Designing a minibinder for a SiaC family protein

The target is a SiaC family regulatory phosphoprotein domain-containing protein from the Bacteroidota/Chlorobiota group.

Target sequence: MEDLIIRGEKKTYFTPDVNFSASTGICTISGESYQEETFEFFNRLIAWLEEYIVKIRKPIEMNYKLTYFNTSSARAIQEMVIMLKKYKDQGGNVTINWYYVDEEDSTYEEAEDMQAQVGIRFNMIKMEGND

Starting binder, 94 residues: SAYFTVGGIRFRRIRIRVPAKVAEEVLREIMKNKELEVLARGEKWALLKDKDDIVLLKIEDAGNGKAYIELVKPFEGAERAEEIFFRLLRRLRQ

Predicted structure:
């Protein structure tokens, strides 16, 4: 299967940059996500992960480097995390890295809530180069 | 926490650190948007209506010329207010 590489749109609306590697299982989603039609965008990511799990079934390292995201994106991210939790429960090797700038920002709190709700732990990684 | 429940309704709190001037401009500009009704306002907050949904926008000082701009909205709904909020943030941080 091929890598999933998407250059995020940065006009009136923003979609994240995506780099999912089939050869390494290292997957990164970065930037901002705020537009109403995020469902179509995130379904591409979810479909790729489903294929990787079925066909390759090797370790996944998911890196979330998101600064801002709307509520529809938050729902889609949680769906991705649920899928990764399911893979881990089935014996898959899953690492989730969540990058943040400030513990008082909503992205940190979102990750804390998501860990508890889904039942999987993230590595919470503070980014250098503050505000 | 980013999510909380009041009166059986689940809410999302979106909180972003920006220059204080940007936070003030976002608050001022969102109240001018014709798609949102201003129900009440203070110096550093506004209560807005997006169709049947009520949202709260507020500013909290973060020190060093920075502020937190915070949108509290129903988890399900207020998509237009959320879209306007992010669009203003992007434009005014330029």
């Amino acid at each position: 299967m091929e890598d999933l590489i998407i250059r995020g749109e940065k006009k009136t609306y923003f979609t994240p940059d995506v780099n999912f590697s089939a050869s390494t299982g290292i997957c990164t989603i970065s930037g901002e996500s705020y537009q109403e039609e995020t469902f179509e965008f995130f379904n591409r990511l979810i479909a790729w992960l489903e294929e990787y799990i079925v066909k390759i079934r090797k370790p996944i390292e998911m890196n979330y480097k998101l600064t801002y995201f709307n509520t529809s994106s938050a729902r889609a991210i949680q769906e991705m995390v649920i899928m990764l939790k399911k893979y881990k429960d089935q014996g898959g090797n899953v690492t989730i890295n969540w990058y943040y700038v400030d513990e008082e920002d909503s992205t940190y709190e979102e990750a804390e809530d998501m860990q508890a709700q889904v039942g999987i732990r993230f590595n919470m990684i503070k980014m250098e180069g503050n505000d | 926490s980013a999510y909380f429940t009041v009166g059986g309704i689940r809410f999302r709190r979106i909180r972003i650190r920006v220059p204080a001037k940007v936070a003030e401009e976002v608050l001022r500009e969102i109240m001018k948007n014709k798609e949102l009704e201003v129900l009440a306002r203070g110096e550093k907050w506004a209560l807005l209506k997006d169709k049947d949904d009520i949202v709260l926008l507020k500013i909290e000082d973060a020190g060093n010329g920075k502020a937190y701009i915070e949108l509290v909205k129903p988890f399900e709904g207020a998509e237009r207010a959320e879209e306007i909020f992010f669009r203003l943030l992007r434009r005014l941080r330029q």

The site combines an acidic stretch (Asp102, Glu104, Asp105, Glu109, Glu110, Asp113) around Ser106, aromatic loops (Tyr13, Phe14, Tyr34, Tyr68, Phe69), and a helix bearing Thr71 and Arg75. All structures and binding changes here are computed, not measured. Each step is compared with the baseline, the best design so far. Mutated residues always belong to the binder, and the partners they touch belong to the target.

What happens if Arg13 goes to Glu, Glu82 to Asp and Glu83 to Gly? Arg13 forms a salt bridge with Glu109, Glu82 hydrogen-bonds to Thr71, and Glu83 sits near like-charged Glu36. Predicted affinity decreases. Asp82 keeps its hydrogen bonds, but Glu13 loses the bridge and probably suits the acidic surroundings poorly.

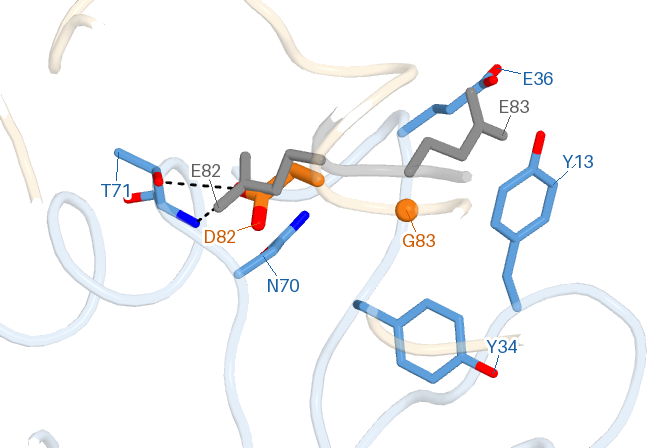
Glu82 to Asp and Glu83 to Gly near Tyr34, Glu36 and Thr71, with old side chains gray, new ones orange and target residues blue. Dashes in these pictures mark polar contacts in a single prediction; only those that persist from model to model count as bonds in the text.

How about Ala2 to Gly, Arg12 to Met and Ile16 to Thr? Ala2 rests against Glu109 and Glu110, and Ile16 against target Tyr68. Arg12 pairs with Glu110 and hydrogen-bonds to Thr71 and the Phe69 backbone. The set is predicted to weaken binding sharply, leaving no reliable placement. Methionine cannot supply arginine's polar bonds, one possible cause.

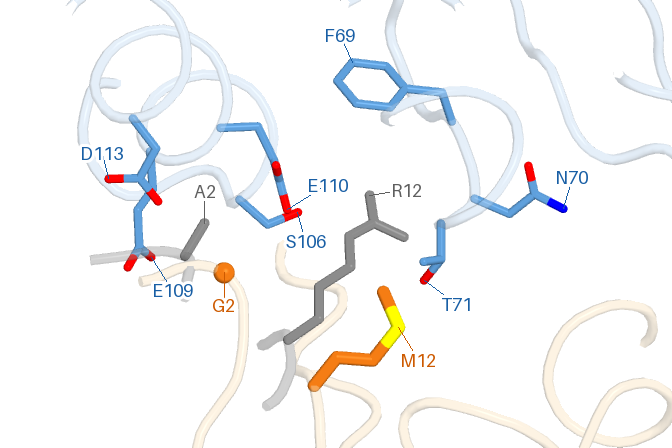
Arg12 to Met and Ala2 to Gly beside Phe69, Thr71 and Glu110.

Where do Ala2 to His, Arg10 to Thr and Lys66 to Tyr lead? Ala2 lies by the acidic helix, Arg10 grazes Gln117, and Lys66 bonds to the Asp131 backbone. They are predicted to weaken binding. His2 hydrogen-bonds to Glu110 and Asp113, but contact with Asp131 fades, and removing positive charges may also cost something.

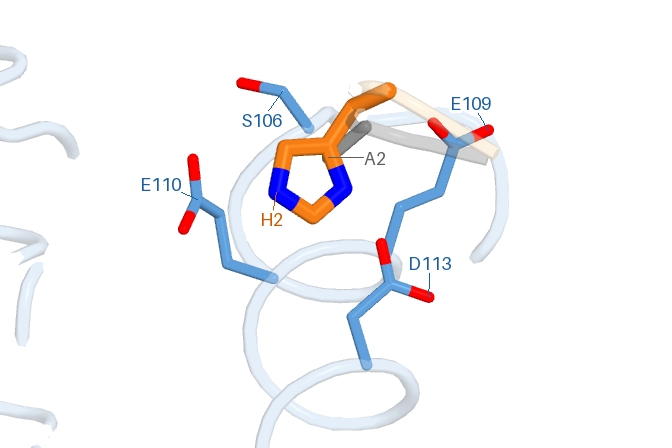
Ala2 to His beside Glu109, Glu110 and Asp113.

And Arg12 to Val, Phe75 to His and Glu76 to Met? Arg12 links Phe69, Thr71 and Glu110, Phe75 lies against Thr71 and target Arg75, and Glu76 brushes that arginine. Predicted affinity decreases steeply, and the complex becomes uncertain. Valine is probably too short and nonpolar to stand in for Arg12.

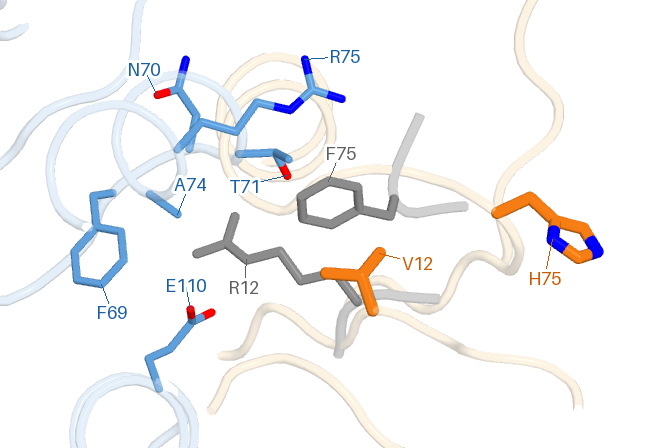
Arg12 to Val and Phe75 to His, overlaid on the earlier pose near Thr71, Arg75 and Glu110.

What of Arg12 to Pro with Phe86 to Leu? Besides Arg12's polar network, this involves Phe86's packing against target Tyr34, Tyr68, Phe69 and Asn70. The pair is predicted to weaken binding greatly, with no dependable pose. Proline may distort the strand, while leucine offers less surface to the aromatic loops.

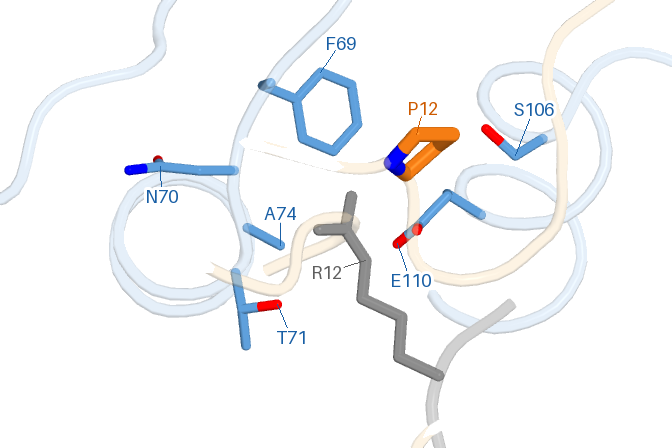
Arg12 to Pro, overlaid on the earlier pose near Phe69, Thr71 and Glu110.

How do Ser1 to Arg, Arg12 to Gln and Arg17 to Val fare? Ser1 bonds to Asp113, Arg12 pairs with Glu110, and Arg17 with Asp102. Predicted affinity decreases drastically, and placement is again unresolved. Arg12 is the common thread in these unplaced designs, though it never changes alone.

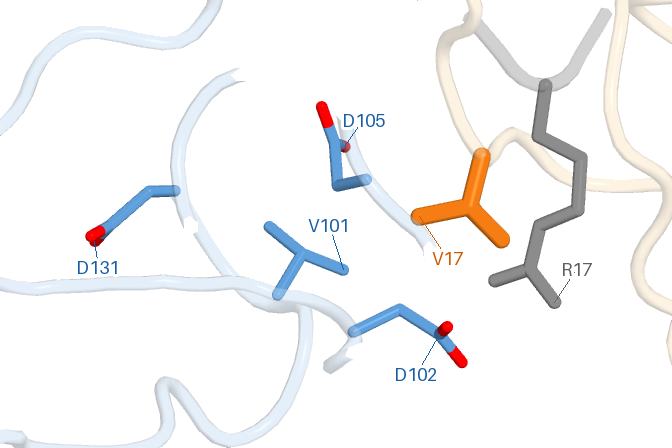
Arg17 to Val near Asp102, Asp105 and Asp131.

What follows from Arg17 to Gln, Tyr68 to Trp and Phe75 to Val? Arg17 and binder Tyr68 both bond to Asp102, while Phe75 covers Thr71 and target Arg75. Predicted affinity holds about level. Gln17 and Val75 make only glancing contact, but Trp68 spreads across Asp102, Glu104 and Asp105, perhaps compensating.

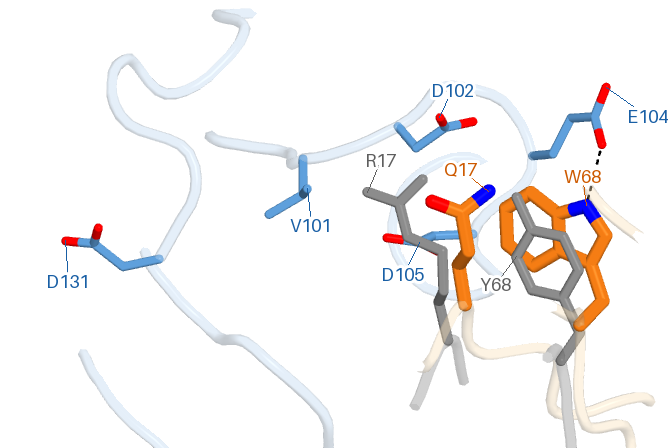
Tyr68 to Trp and Arg17 to Gln near Asp102, Glu104 and Asp105.

Suppose we take Arg12 to Tyr, Ile14 to Asn and Tyr68 to His? Arg12 holds its usual partners, Ile14 skims Ser106, and binder Tyr68 meets Asp102 and Glu104. This is predicted to weaken binding. His68 bonds to Glu104, and Tyr12 still leans on Thr71 but lacks arginine's polar bonds. Its bulk may preserve part of arginine's role.

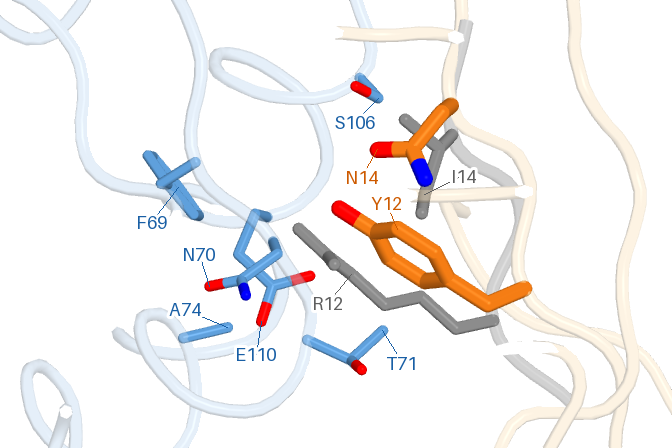
Arg12 to Tyr and Ile14 to Asn near Phe69, Thr71, Ser106 and Glu110.

What do Arg17 to Lys and Phe75 to Glu do? Arg17 touches Asp102 and Asp131, and Phe75 touches Thr71 and target Arg75. Predicted affinity increases, and both mutations enter the baseline. Lys17 keeps the Asp102 salt bridge and bonds to Asp105 through its backbone, while Glu75 pairs with target Arg75. Matching charges plausibly help, though neither mutation is tested alone.

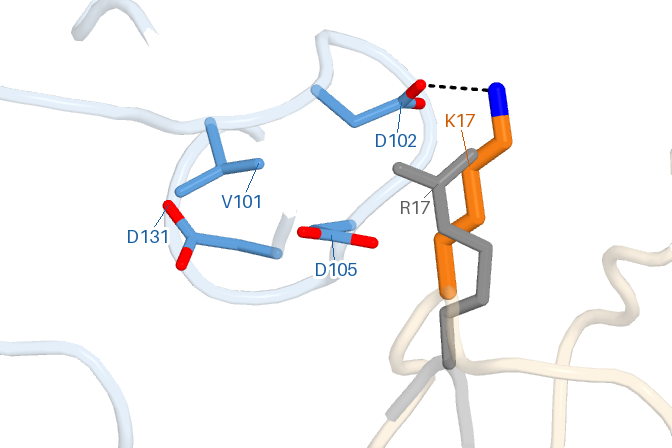
Arg17 to Lys near Asp102, Asp105 and Asp131.

How about Arg15 to Gln, Arg90 to Met and Arg93 to Leu? Arg15 bonds to Glu104 and Ser106, Arg90 meets Phe14 and target Glu32, and Arg93 bonds to target Tyr68. Predicted binding is essentially unchanged. Gln15 retains the hydrogen bonds, which all involve backbone atoms and apparently need no charge. Met90 keeps both neighbours, while Leu93 loses contact.

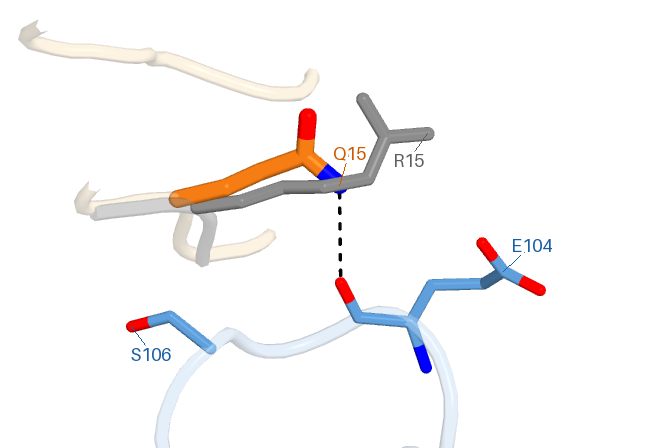
Arg15 to Gln beside Glu104 and Ser106.

Where do Ala2 to Lys, Ile16 to Leu and Leu48 to Tyr take us? Ala2 nestles against Glu109 and Glu110, Ile16 meets target Tyr68, and Leu48 has no stable partner. Predicted affinity decreases sharply. Leu16 keeps its contact, but Lys2 hardly reaches Glu109, and binder Ser1 and Tyr3 lose their hydrogen bonds. Lysine may fit poorly despite its charge, or Tyr48 may disturb the fold.

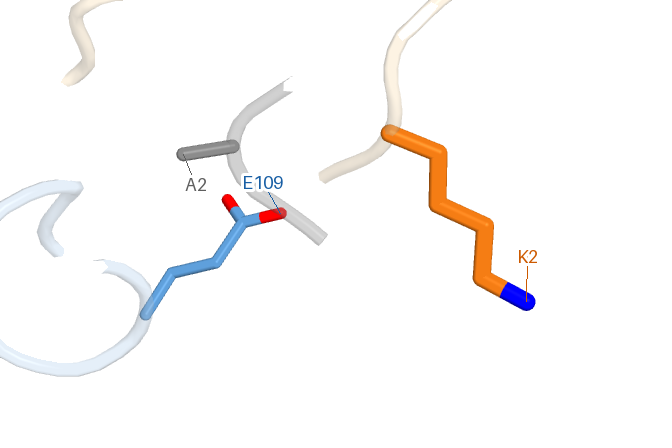
Ala2 to Lys near Glu109, with the old binder overlaid on the new pose.

What about Arg15 to Asn, Lys32 to Glu and Arg90 to Ile? Arg15 bonds to Glu104 and Ser106, Lys32 makes no lasting contact, and Arg90 meets Phe14 and target Glu32. These are predicted to strengthen binding, and all are carried forward. Asn15 adds side-chain hydrogen bonding to Ser106, and Ile90 settles against Phe14 and Tyr34. Closer fit may outweigh the salt bridges lost at binder positions 75 and 90.

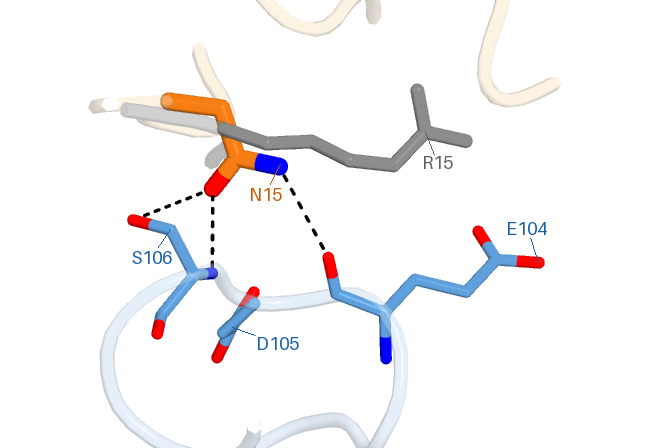
Arg15 to Asn beside Glu104, Asp105 and Ser106.

What comes of Ala2 to Val, Arg13 to Trp and Lys73 to Ile? Ala2 and Arg13 both engage Glu109, and Lys73 bonds to Thr71. The combination is predicted to weaken binding. Val2 stays against the helix and Trp13 rests on Ser106, but the salt bridge and the lysine's hydrogen bond disappear. Greasy side chains seem poor substitutes for those polar links.

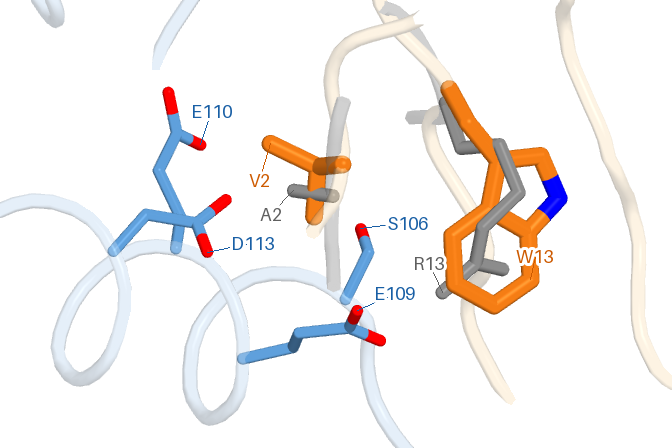
Ala2 to Val and Arg13 to Trp near Ser106, Glu109 and Glu110.

And Tyr3 to Pro with Lys17 to Tyr? Tyr3 bonds to Glu110 and lies against Asp113, while Lys17 pairs with Asp102. Predicted affinity decreases greatly. Tyr17 finds no steady partner, Pro3 only grazes Asp113, and binder Ser1 and Ala2 lose contacts too. Proline probably unsettles the start of the chain.

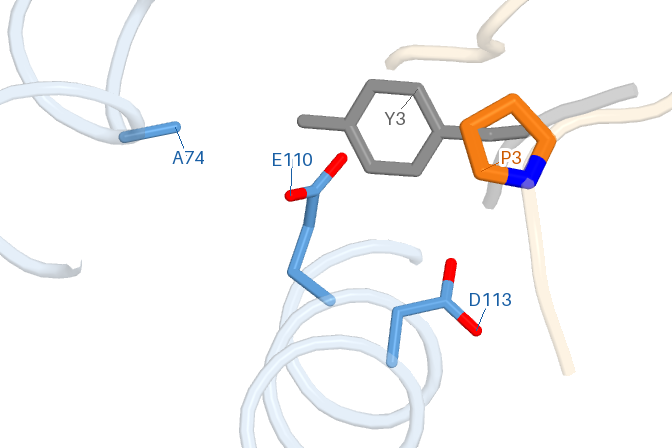
Tyr3 to Pro near Glu110 and Asp113.

What results from Tyr68 to Leu, Glu76 to Asp and Glu83 to Gln? Binder Tyr68 meets Glu104 and Asp105, Glu76 pairs with target Arg75, and Glu83's backbone bonds to Tyr34. Predicted affinity barely moves. Leu68 still touches Glu104 and Asp76 keeps the bridge, probably preserving what matters, while Gln83 only skims the loops around Tyr13 and Tyr34.

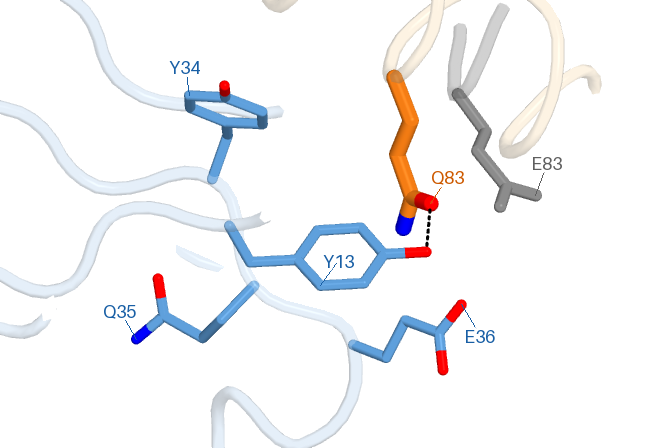
Glu83 to Gln near Tyr13, Tyr34, Gln35 and Glu36.

How do Ile16 to Leu, Glu83 to Phe and Ile90 to His fare? Ile16 touches target Tyr68, Glu83 touches Tyr34, and Ile90 touches Phe14 and Tyr34. Together they are predicted to strengthen binding and become the baseline. Leu16 adds contact with Asp105, Phe83 lies against Thr12, Tyr13 and Tyr34, and His90 meets target Phe14, Glu32 and Tyr68. Rings likely suit this aromatic surface, though the credit cannot be divided.

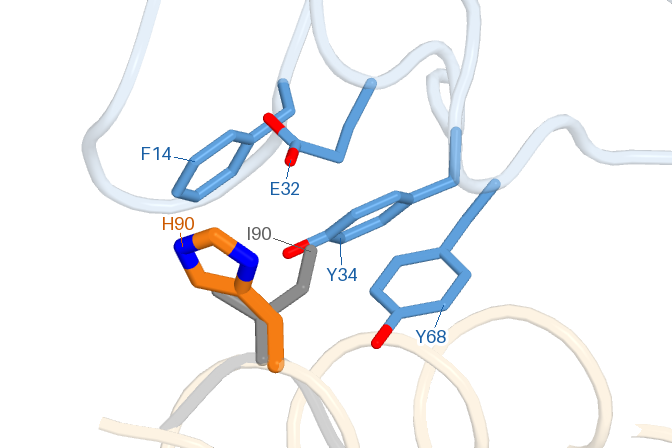
Ile90 to His near Phe14, Glu32, Tyr34 and Tyr68, with the old binder overlaid on the new pose.

This design is the best overall, with a confidently modelled interface and predicted binding far stronger than at the start. It carries Asn15, Leu16, Lys17, Glu32, Glu75, Phe83 and His90.

Final binder: SAYFTVGGIRFRRINLKVPAKVAEEVLREIMENKELEVLARGEKWALLKDKDDIVLLKIEDAGNGKAYIELVKPEEGAERAEFIFFRLLHRLRQ

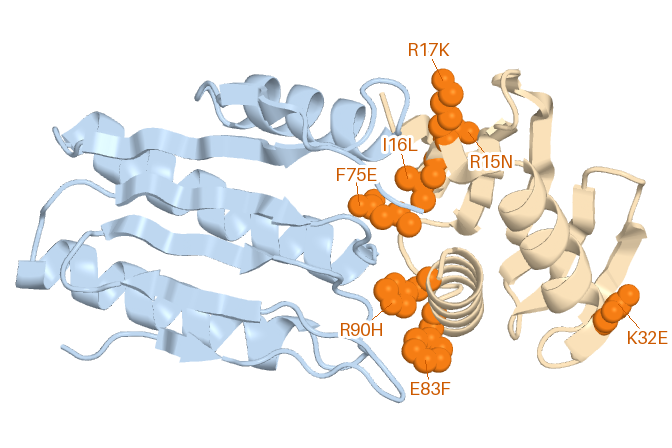
The final complex, with the target pale blue, the binder pale orange and side chains that differ from the start as orange spheres.

So what does this target want? Along its acidic stretch, the predictions favor binder Arg12 above all, which ties Glu110 to Phe69 and Thr71, supported by positive side chains at 13 and 17. They favor small Ala2, hydrogen-bonding Tyr3 and a compact polar residue at 15 beside Ser106. Target Thr71 takes hydrogen bonds from binder Lys73 and Glu82, and target Arg75 suits acidic residues at binder 75 and 76. The aromatic loops suit rings at binder 83, 86 and 90, with an aliphatic residue at 16, while binder position 68 is more tolerant.

Because the mutations come in groups, the cautions are inferences. The predictions argue against replacing Arg12, putting proline in the contacting strands, enlarging Ala2, or giving up the positive charge at 13.